# Minibinder design against a YokE-like PH domain-containing protein

The target was a YokE-like PH domain-containing protein from an unclassified Ruminococcus, or possibly one domain of it.

Target sequence: MNRAYLDSLPEVRNKYGFQLKDDEKVVFTCKLAVFGTSQGAMLGGDNTVFALTNQRIMANNGRGIWCVSISDEDIAGYSLVNKGKFIFKERYALVMLKDLLAYGEDGELTLDGFRFYFSKRNEAAFDAIMQQVMQ

Starting binder sequence: GATRYLIAQAISEELAERVLAILRRKLPGIDVDKRPLPGSSYSLSWSTDSTPEEIERLKDEVTAELLS

The two are predicted to dock like this:
């Protein structure tokens, strides 16, 4: 993954106040329309805030903070997905993980990836960055 | 607890209401919700015990009724 490209991007304001690590900067941030697992279970609605930093992908659904390190060890793949037919068409950014994550009240649920549903403009901006990162 | 799934994204209010009417008739008591999105569009979500196969069949049935 091209971490140097992320480091080269201009910093944007940390509008939603994510806690950052040393040498971490926000390079893109917005609200999501929907936040979900790779299988389509909803993790959050339009109150979900999102940040891409030079180190991580982050989302806060109001009940917790979700983070993925941008590394070959943690990310299995990235794609834009168009699926479904007719009125059931949907479009989202998919980030697949190399390992299962436990979540839920007692850790009884698992997920292997995230769906990020953006507005059209925000999706295009995020995808443009991620296409360079994944080269 | 009931897991909620997104079933339709960014559809018009008119279309969302037609889909809701069909779903509620086919599955009385279905836990389905309509939520607004930016740009005068809506999403639909549900909570259900149905299998993925049953869900896809239901989507096909709704589609067929909308086109009839």
């Amino acid at each position: 993954m091209n971490r140097a490209y992320l480091d080269s991007l201009p910093e944007v304001r940390n509008k939603y106040g994510f806690q950052l690590k040393d040498d971490e900067k926000v390079v893109f941030t917005c609200k999501l329309a929907v936040f979900g697992t790779s299988q389509g279970a909803m993790l959050g609605g339009d109150n979900t805030v999102f940040a891409l930093t030079n180190q991580r992908i982050m989302a806060n659904n109001g009940r917790g903070i979700w983070c993925v390190s941008i590394s070959d060890e943690d990310i299995a793949g990235y794609s834009l997905v168009n699926k479904g037919k007719f009125i059931f068409k949907e479009r989202y950014a998919l980030v697949m993980l190399k390992d299962l994550l436990a979540y839920g009240e007692d850790g009884e649920l698992t997920l292997d990836g995230f769906r990020f549903y953006f507005s059209k403009r925000n999706e295009a901006a995020f995808d443009a960055i991620m296409q360079q990162v994944m080269q | 607890g009931a897991t909620r799934y997104l079933i339709a994204q960014a559809i018009s209010e008119e279309l969302a209401e037609r889909v809701l009417a069909i779903l509620r008739r086919k599955l009385p008591g279905i836990d389905v919700d309509k939520r607004p999105l930016p740009g005068s569009s809506y999403s639909l979500s549900w909570s259900t015990d149905s299998t993925p196969e049953e869900i896809e069949r239901l989507k096909d049935e709704v589609t067929a009724e909308l086109l009839s």

All structures here were predicted, and every binding outcome was computed from them rather than measured.

## Trial 1: K59Y

K59Y, in the binder's second helix, was predicted to be harmful. The lysine had rested against target F88, whereas the tyrosine variant could not be placed reliably on the target. A rigid ring tipped with a hydroxyl may have fitted less well than the flexible lysine.

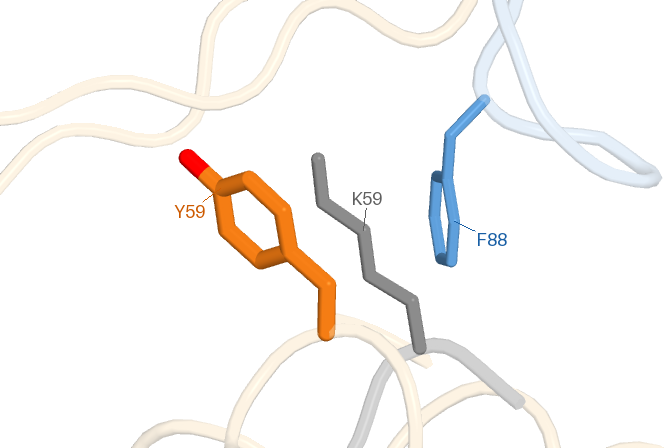
K59Y beside target F88, with the old side chain in gray, the new one in orange and the target in blue. Only one of the repeated predictions is pictured each time, with dashes for its possible hydrogen bonds; the text counts only contacts that most of the models share.

## Trial 2: L6N

In the binder's first strand, L6N was predicted to be harmless. Leucine had contacted target V34, M42 and Y117, and asparagine kept V34 and M42. A polar side chain of similar size seemed tolerable in this pose, but it brought no gain and was not kept.

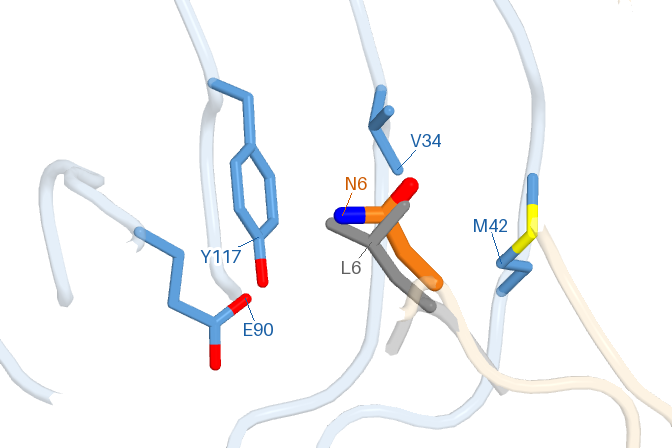
L6N with target V34, M42, E90 and Y117.

## Trial 3: L66F

The predicted effect of L66F, near the end of the second helix, was neutral. Phenylalanine lay against target F86 and I87 as leucine had, and binder I7 gained contact with target F88. Either large hydrophobic residue apparently suited this greasy loop, and the parent sequence stayed unchanged.

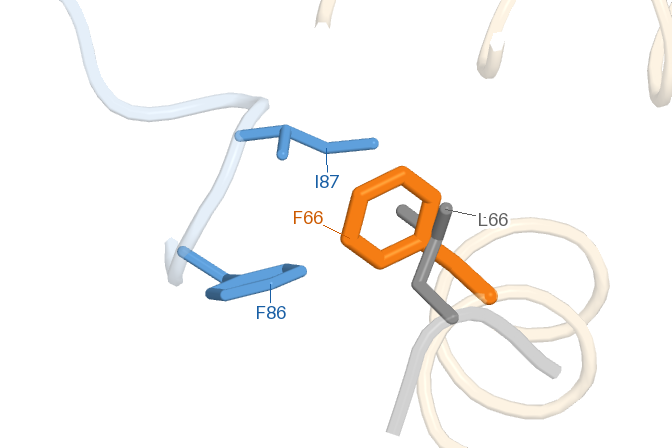
L66F next to target F86 and I87.

## Trial 4: K59F

K59F was predicted to leave binding about the same and was not adopted. Phenylalanine preserved the contact with target F88, which binder I7 now also reached. Pairing aromatic rings here seemed to offer no more than lysine's long carbon chain already supplied.

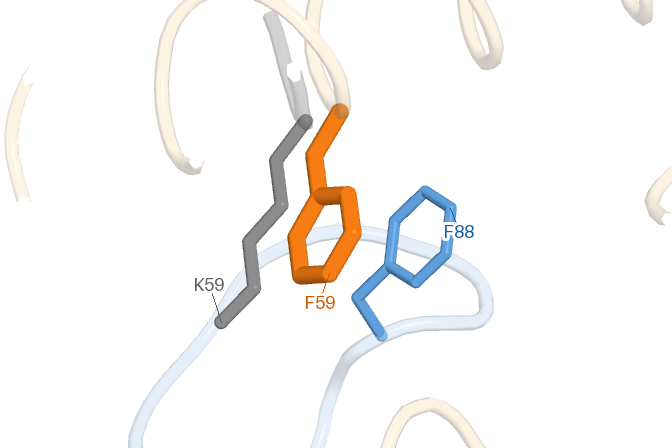
K59F alongside target F88.

## Trial 5: Y5D

The first-strand mutation Y5D was predicted to diminish binding. Tyrosine had covered target G40 and A41, and with aspartate the model found no dependable arrangement. Such small target residues leave backbone accessible to a broad ring, and a short, charged side chain was probably a poor substitute.

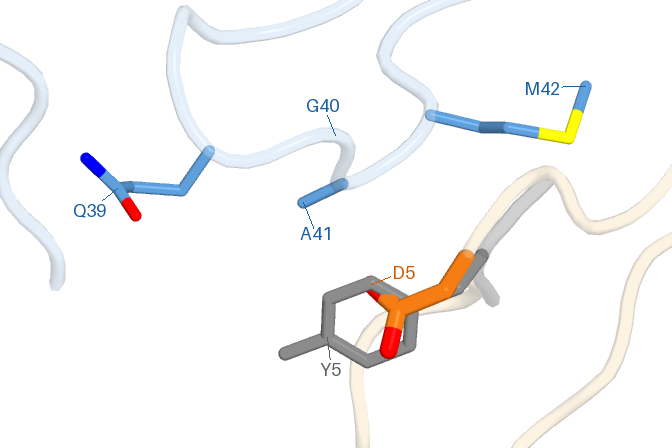
Y5D with target Q39, G40, A41 and M42.

## Trial 6: L37H

L37H, in the binder's second strand, was predicted to be neither helpful nor harmful. Histidine, like leucine, only grazed target A33. Neighboring binder P38 gained contacts with target A33 and S119 without evident benefit, so the starting design remained the parent sequence.

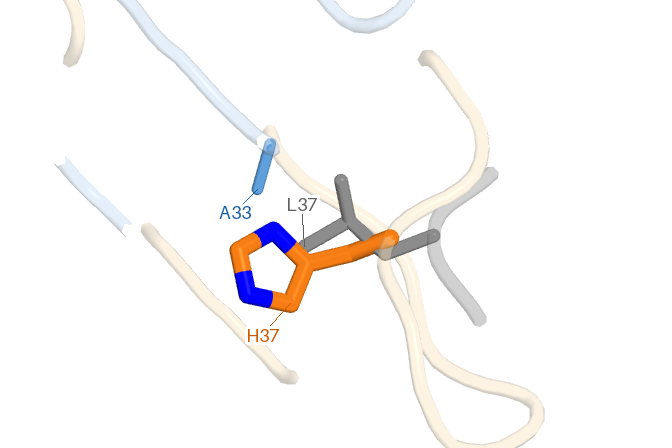
L37H near target A33.

## Trial 7: K59I

K59I had a negative predicted effect. Lysine had met target F88, but the isoleucine variant's placement was uncertain. Since phenylalanine was tolerated, loss of charge alone was an unlikely cause. Isoleucine's shorter reach and branching near the backbone may have suited this helical site poorly.

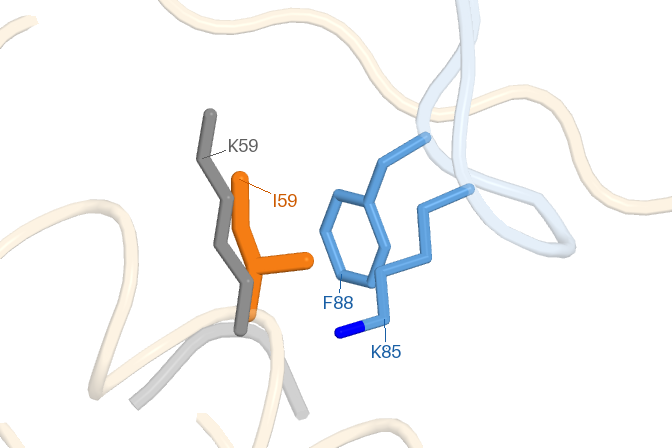
K59I with target K85 and F88.

## Trial 8: K59R

K59R was predicted to boost binding greatly, and this variant became the parent sequence. Arginine still leaned on target F88, but the binder shifted. Binder T3 left target A41 to lie against target M42, taking over the backbone-to-backbone hydrogen bond with M42 from binder R4. In turn, R4 bonded to the backbone of target Q39, and binder L6 left target V34.

A conservative change in a helix had thus altered how the first strand lined up with the target. Arginine's length and flat guanidinium group, which pairs well with aromatic rings, may have favored this alignment, although its own contact did not reveal why.

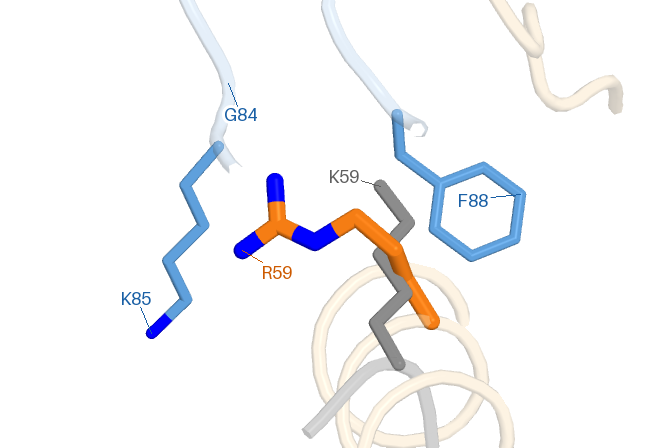
K59R with target G84, K85 and F88.

## Trial 9: P38E

P38E, in a binder loop, was predicted to destabilize the complex severely. Proline had only brushed target A33, and glutamate made no consistent contact. The pose nevertheless moved: the backbone bond with target M42 passed from binder T3 back to R4, which lost its bond to target Q39. Proline's rigidity may have supported the parent sequence's pose indirectly.

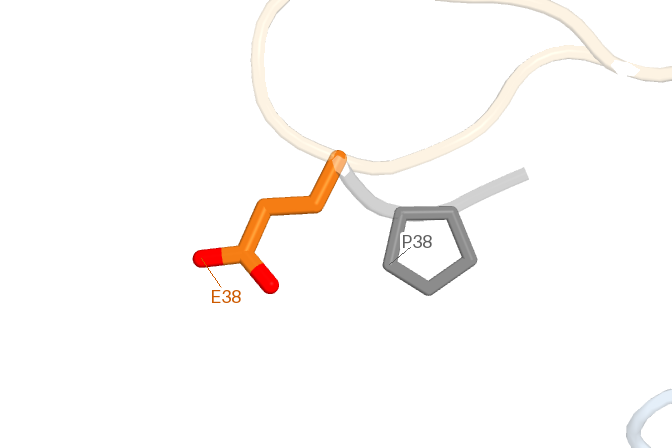
P38E with the old binder laid onto the new pose and no target residue close enough to draw.

## Trial 10: L6Q

The predicted effect of L6Q was strongly negative. In the parent sequence, binder L6 now sat against target F88, and glutamine left the complex without a trustworthy model. Asparagine had been tolerated before the strand shifted, which suggested that the new environment was more demanding of leucine's nonpolar, branched shape.

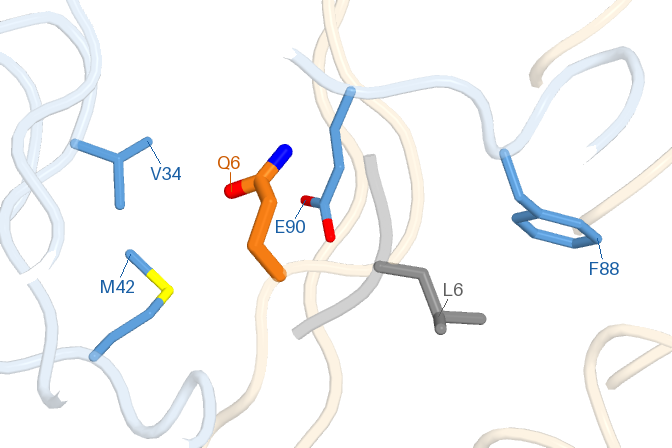
L6Q among target V34, M42, F88 and E90.

## Trial 11: R59Q

R59Q was predicted to be very harmful. Glutamine still touched target F88, yet the binder moved, returning its T3 to target A41 and its R4 to target M42 and losing the bond to target Q39. Merely reaching F88 appeared insufficient, since the shorter, neutral amide did not maintain the alignment seen with arginine.

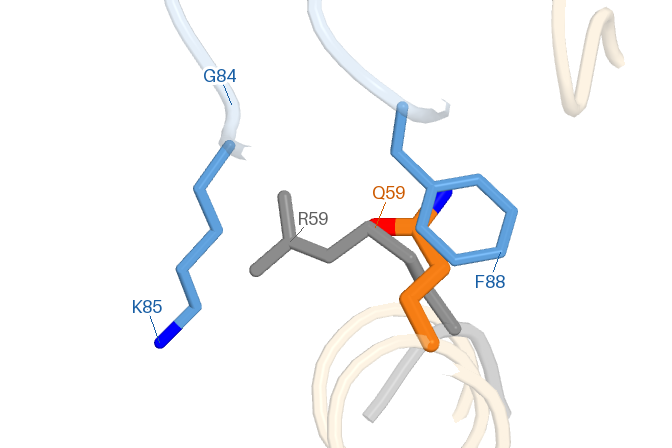
R59Q beside target G84, K85 and F88.

## Trial 12: Y5E

Y5E was predicted to diminish binding sharply. In the shifted pose, tyrosine nestled among target V34, G40, A41, M42 and Y117 and hydrogen-bonded to Y117. The glutamate variant could not be positioned with any certainty. As with aspartate, the likely problem was trading a broad ring for a charge on a largely nonpolar surface.

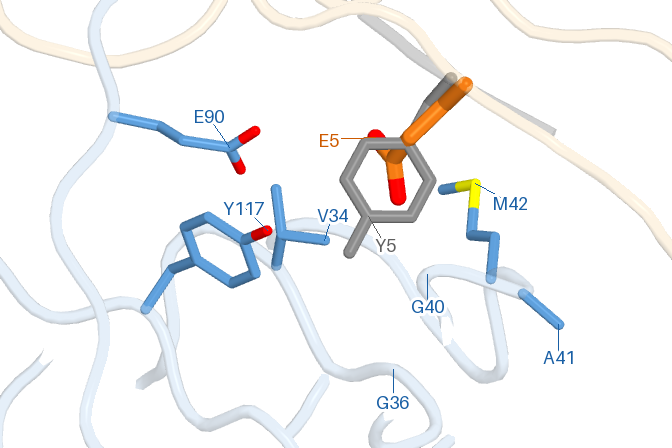
Y5E among target V34, G36, G40, A41, M42, E90 and Y117.

## Trial 13: L37M

L37M had a large negative predicted effect. Leucine now made firm contact with target A33 and V34, whereas methionine only skimmed A33. Binder R4 also lost its contact and hydrogen bond with target G40. Histidine had been accepted when position 37 was peripheral, so leucine's shape probably mattered only once it engaged the target.

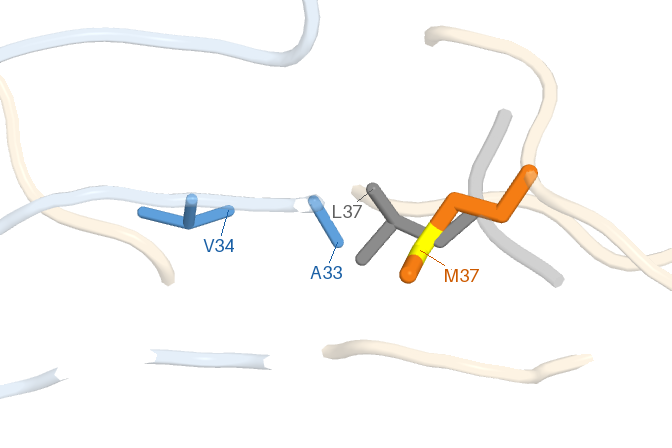
L37M next to target A33 and V34.

## Trial 14: L66A

L66A was predicted to destabilize the complex greatly. Leucine had rested on target F86, and no reliable binding mode emerged with alanine. Together with the earlier tolerance of phenylalanine, this suggested a need for hydrophobic bulk, either to cover the target loop or to support the binder's own fold.

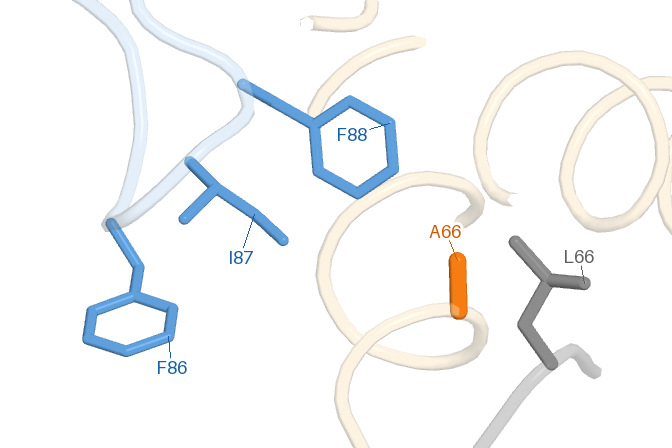
L66A with target F86, I87 and F88.

## Trial 15: I7R

In the first strand, I7R was predicted to be highly harmful. Isoleucine had lain against target E90. Arginine formed no salt bridge with that glutamate and made only glancing contact with target A33, V34, I87, F88 and Y117. Binder R4 lost its hold on target G40, and binder Q9 parted from target K89. The long side chain may have unsettled the strand on both sides.

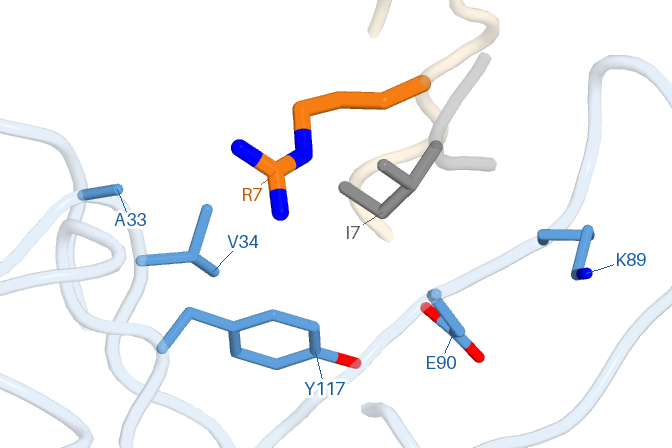
I7R with target A33, V34, K89, E90 and Y117.

## Trial 16: T63S

T63S, in the second helix, was predicted to be helpful and joined K59R in the parent sequence. Serine contacted target F86 just as threonine had, so the contacts did not explain the gain. Removing a methyl group may have eased the fit against the ring or suited the helix better.

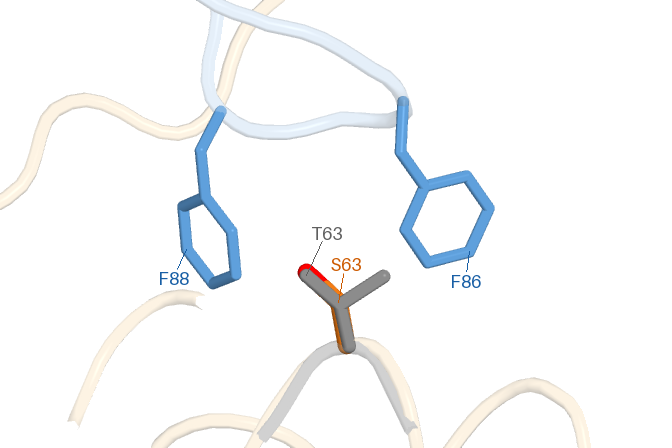
T63S beside target F86 and F88.

## Trial 17: R59K

The reversion R59K was predicted to diminish binding substantially. Lysine retained both the positive charge and the contact with target F88, but features of the starting pose returned. Binder R4 replaced T3 in bonding to target M42 and lost target Q39, while binder L6 went back to target V34. Even with binder S63 present, the shifted alignment seemed to depend on arginine itself.

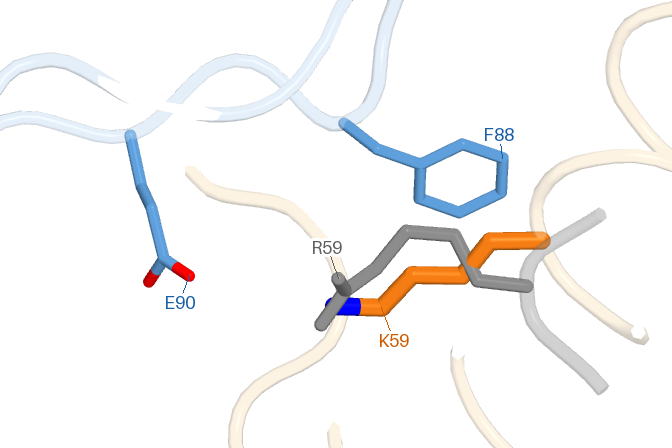
R59K with target F88 and E90.

## Trial 18: V62I

For V62I, in the second helix, the predicted effect was strongly negative. Both side chains touched target F88, but with isoleucine the binder moved. Its R4 displaced T3 at target M42 and lost the bond to target Q39, and its L6 met target Y117. The extra carbon may have crowded the space around F88.

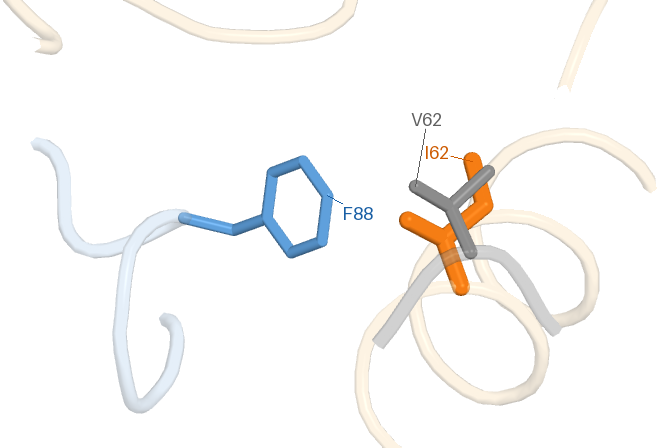
V62I next to target F88.

## Trial 19: L6M

L6M was predicted to be very harmful, leaving the parent sequence unchanged. Leucine had contacted target F88, while the methionine variant yielded no convincing placement. Methionine is nonpolar but, like glutamine, reaches farther than leucine, so shape probably mattered alongside hydrophobicity in the shifted pose.

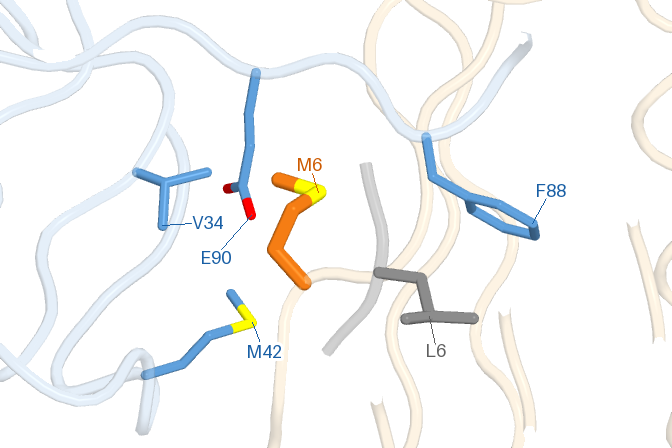
L6M among target V34, M42, F88 and E90.

## Final design

The best design carried K59R/T63S, which together were predicted to boost binding greatly over the start and gave a confidently modelled interface.

Final binder sequence: GATRYLIAQAISEELAERVLAILRRKLPGIDVDKRPLPGSSYSLSWSTDSTPEEIERLRDEVSAELLS

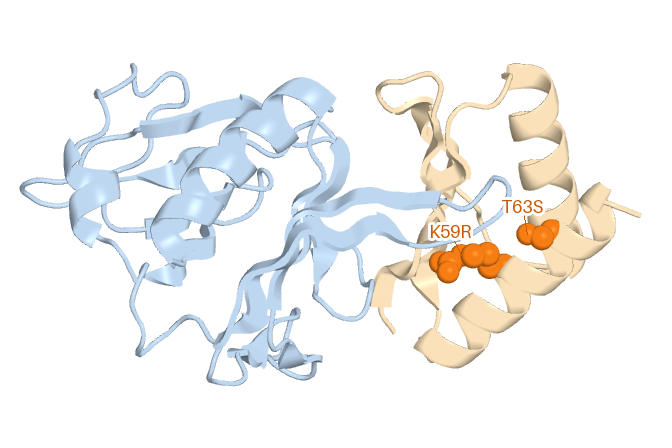
The whole final complex, with the target in pale blue, the binder in pale orange and the K59R/T63S side chains as orange spheres.

## What the predictions favored

The predictions favored a first strand anchored by backbone hydrogen bonds, from binder T3 to target M42 and from binder Q9 to target I87, with binder R4 bonding to the backbone of target Q39 and G40. Tyrosine was preferred at binder position 5, where it covered the target patch around V34 and M42 and bonded to Y117. Nearby, binder L37 met target A33 and V34, and binder I7 met target E90.

The target's hydrophobic loop called for closely fitted side chains. Binder L6, A8, V19, R59 and V62 surrounded target F88, binder I11 met target I87, and binder S63, L66 and L67 covered target F86. Arginine was by far the best residue tried at 59, serine was preferred to threonine at 63, and 66 appeared to need a large hydrophobic residue. Binder D60 formed a salt bridge with target K85, though its contribution was not tested.

The predictions argued against acidic residues at binder position 5, arginine at 7, alanine at 66 and glutamate in place of P38. Once the strand had shifted, even the conservative mutations L6M, L37M, R59K and V62I carried large predicted penalties, so similar chemistry was no safe substitute for the preferred shape.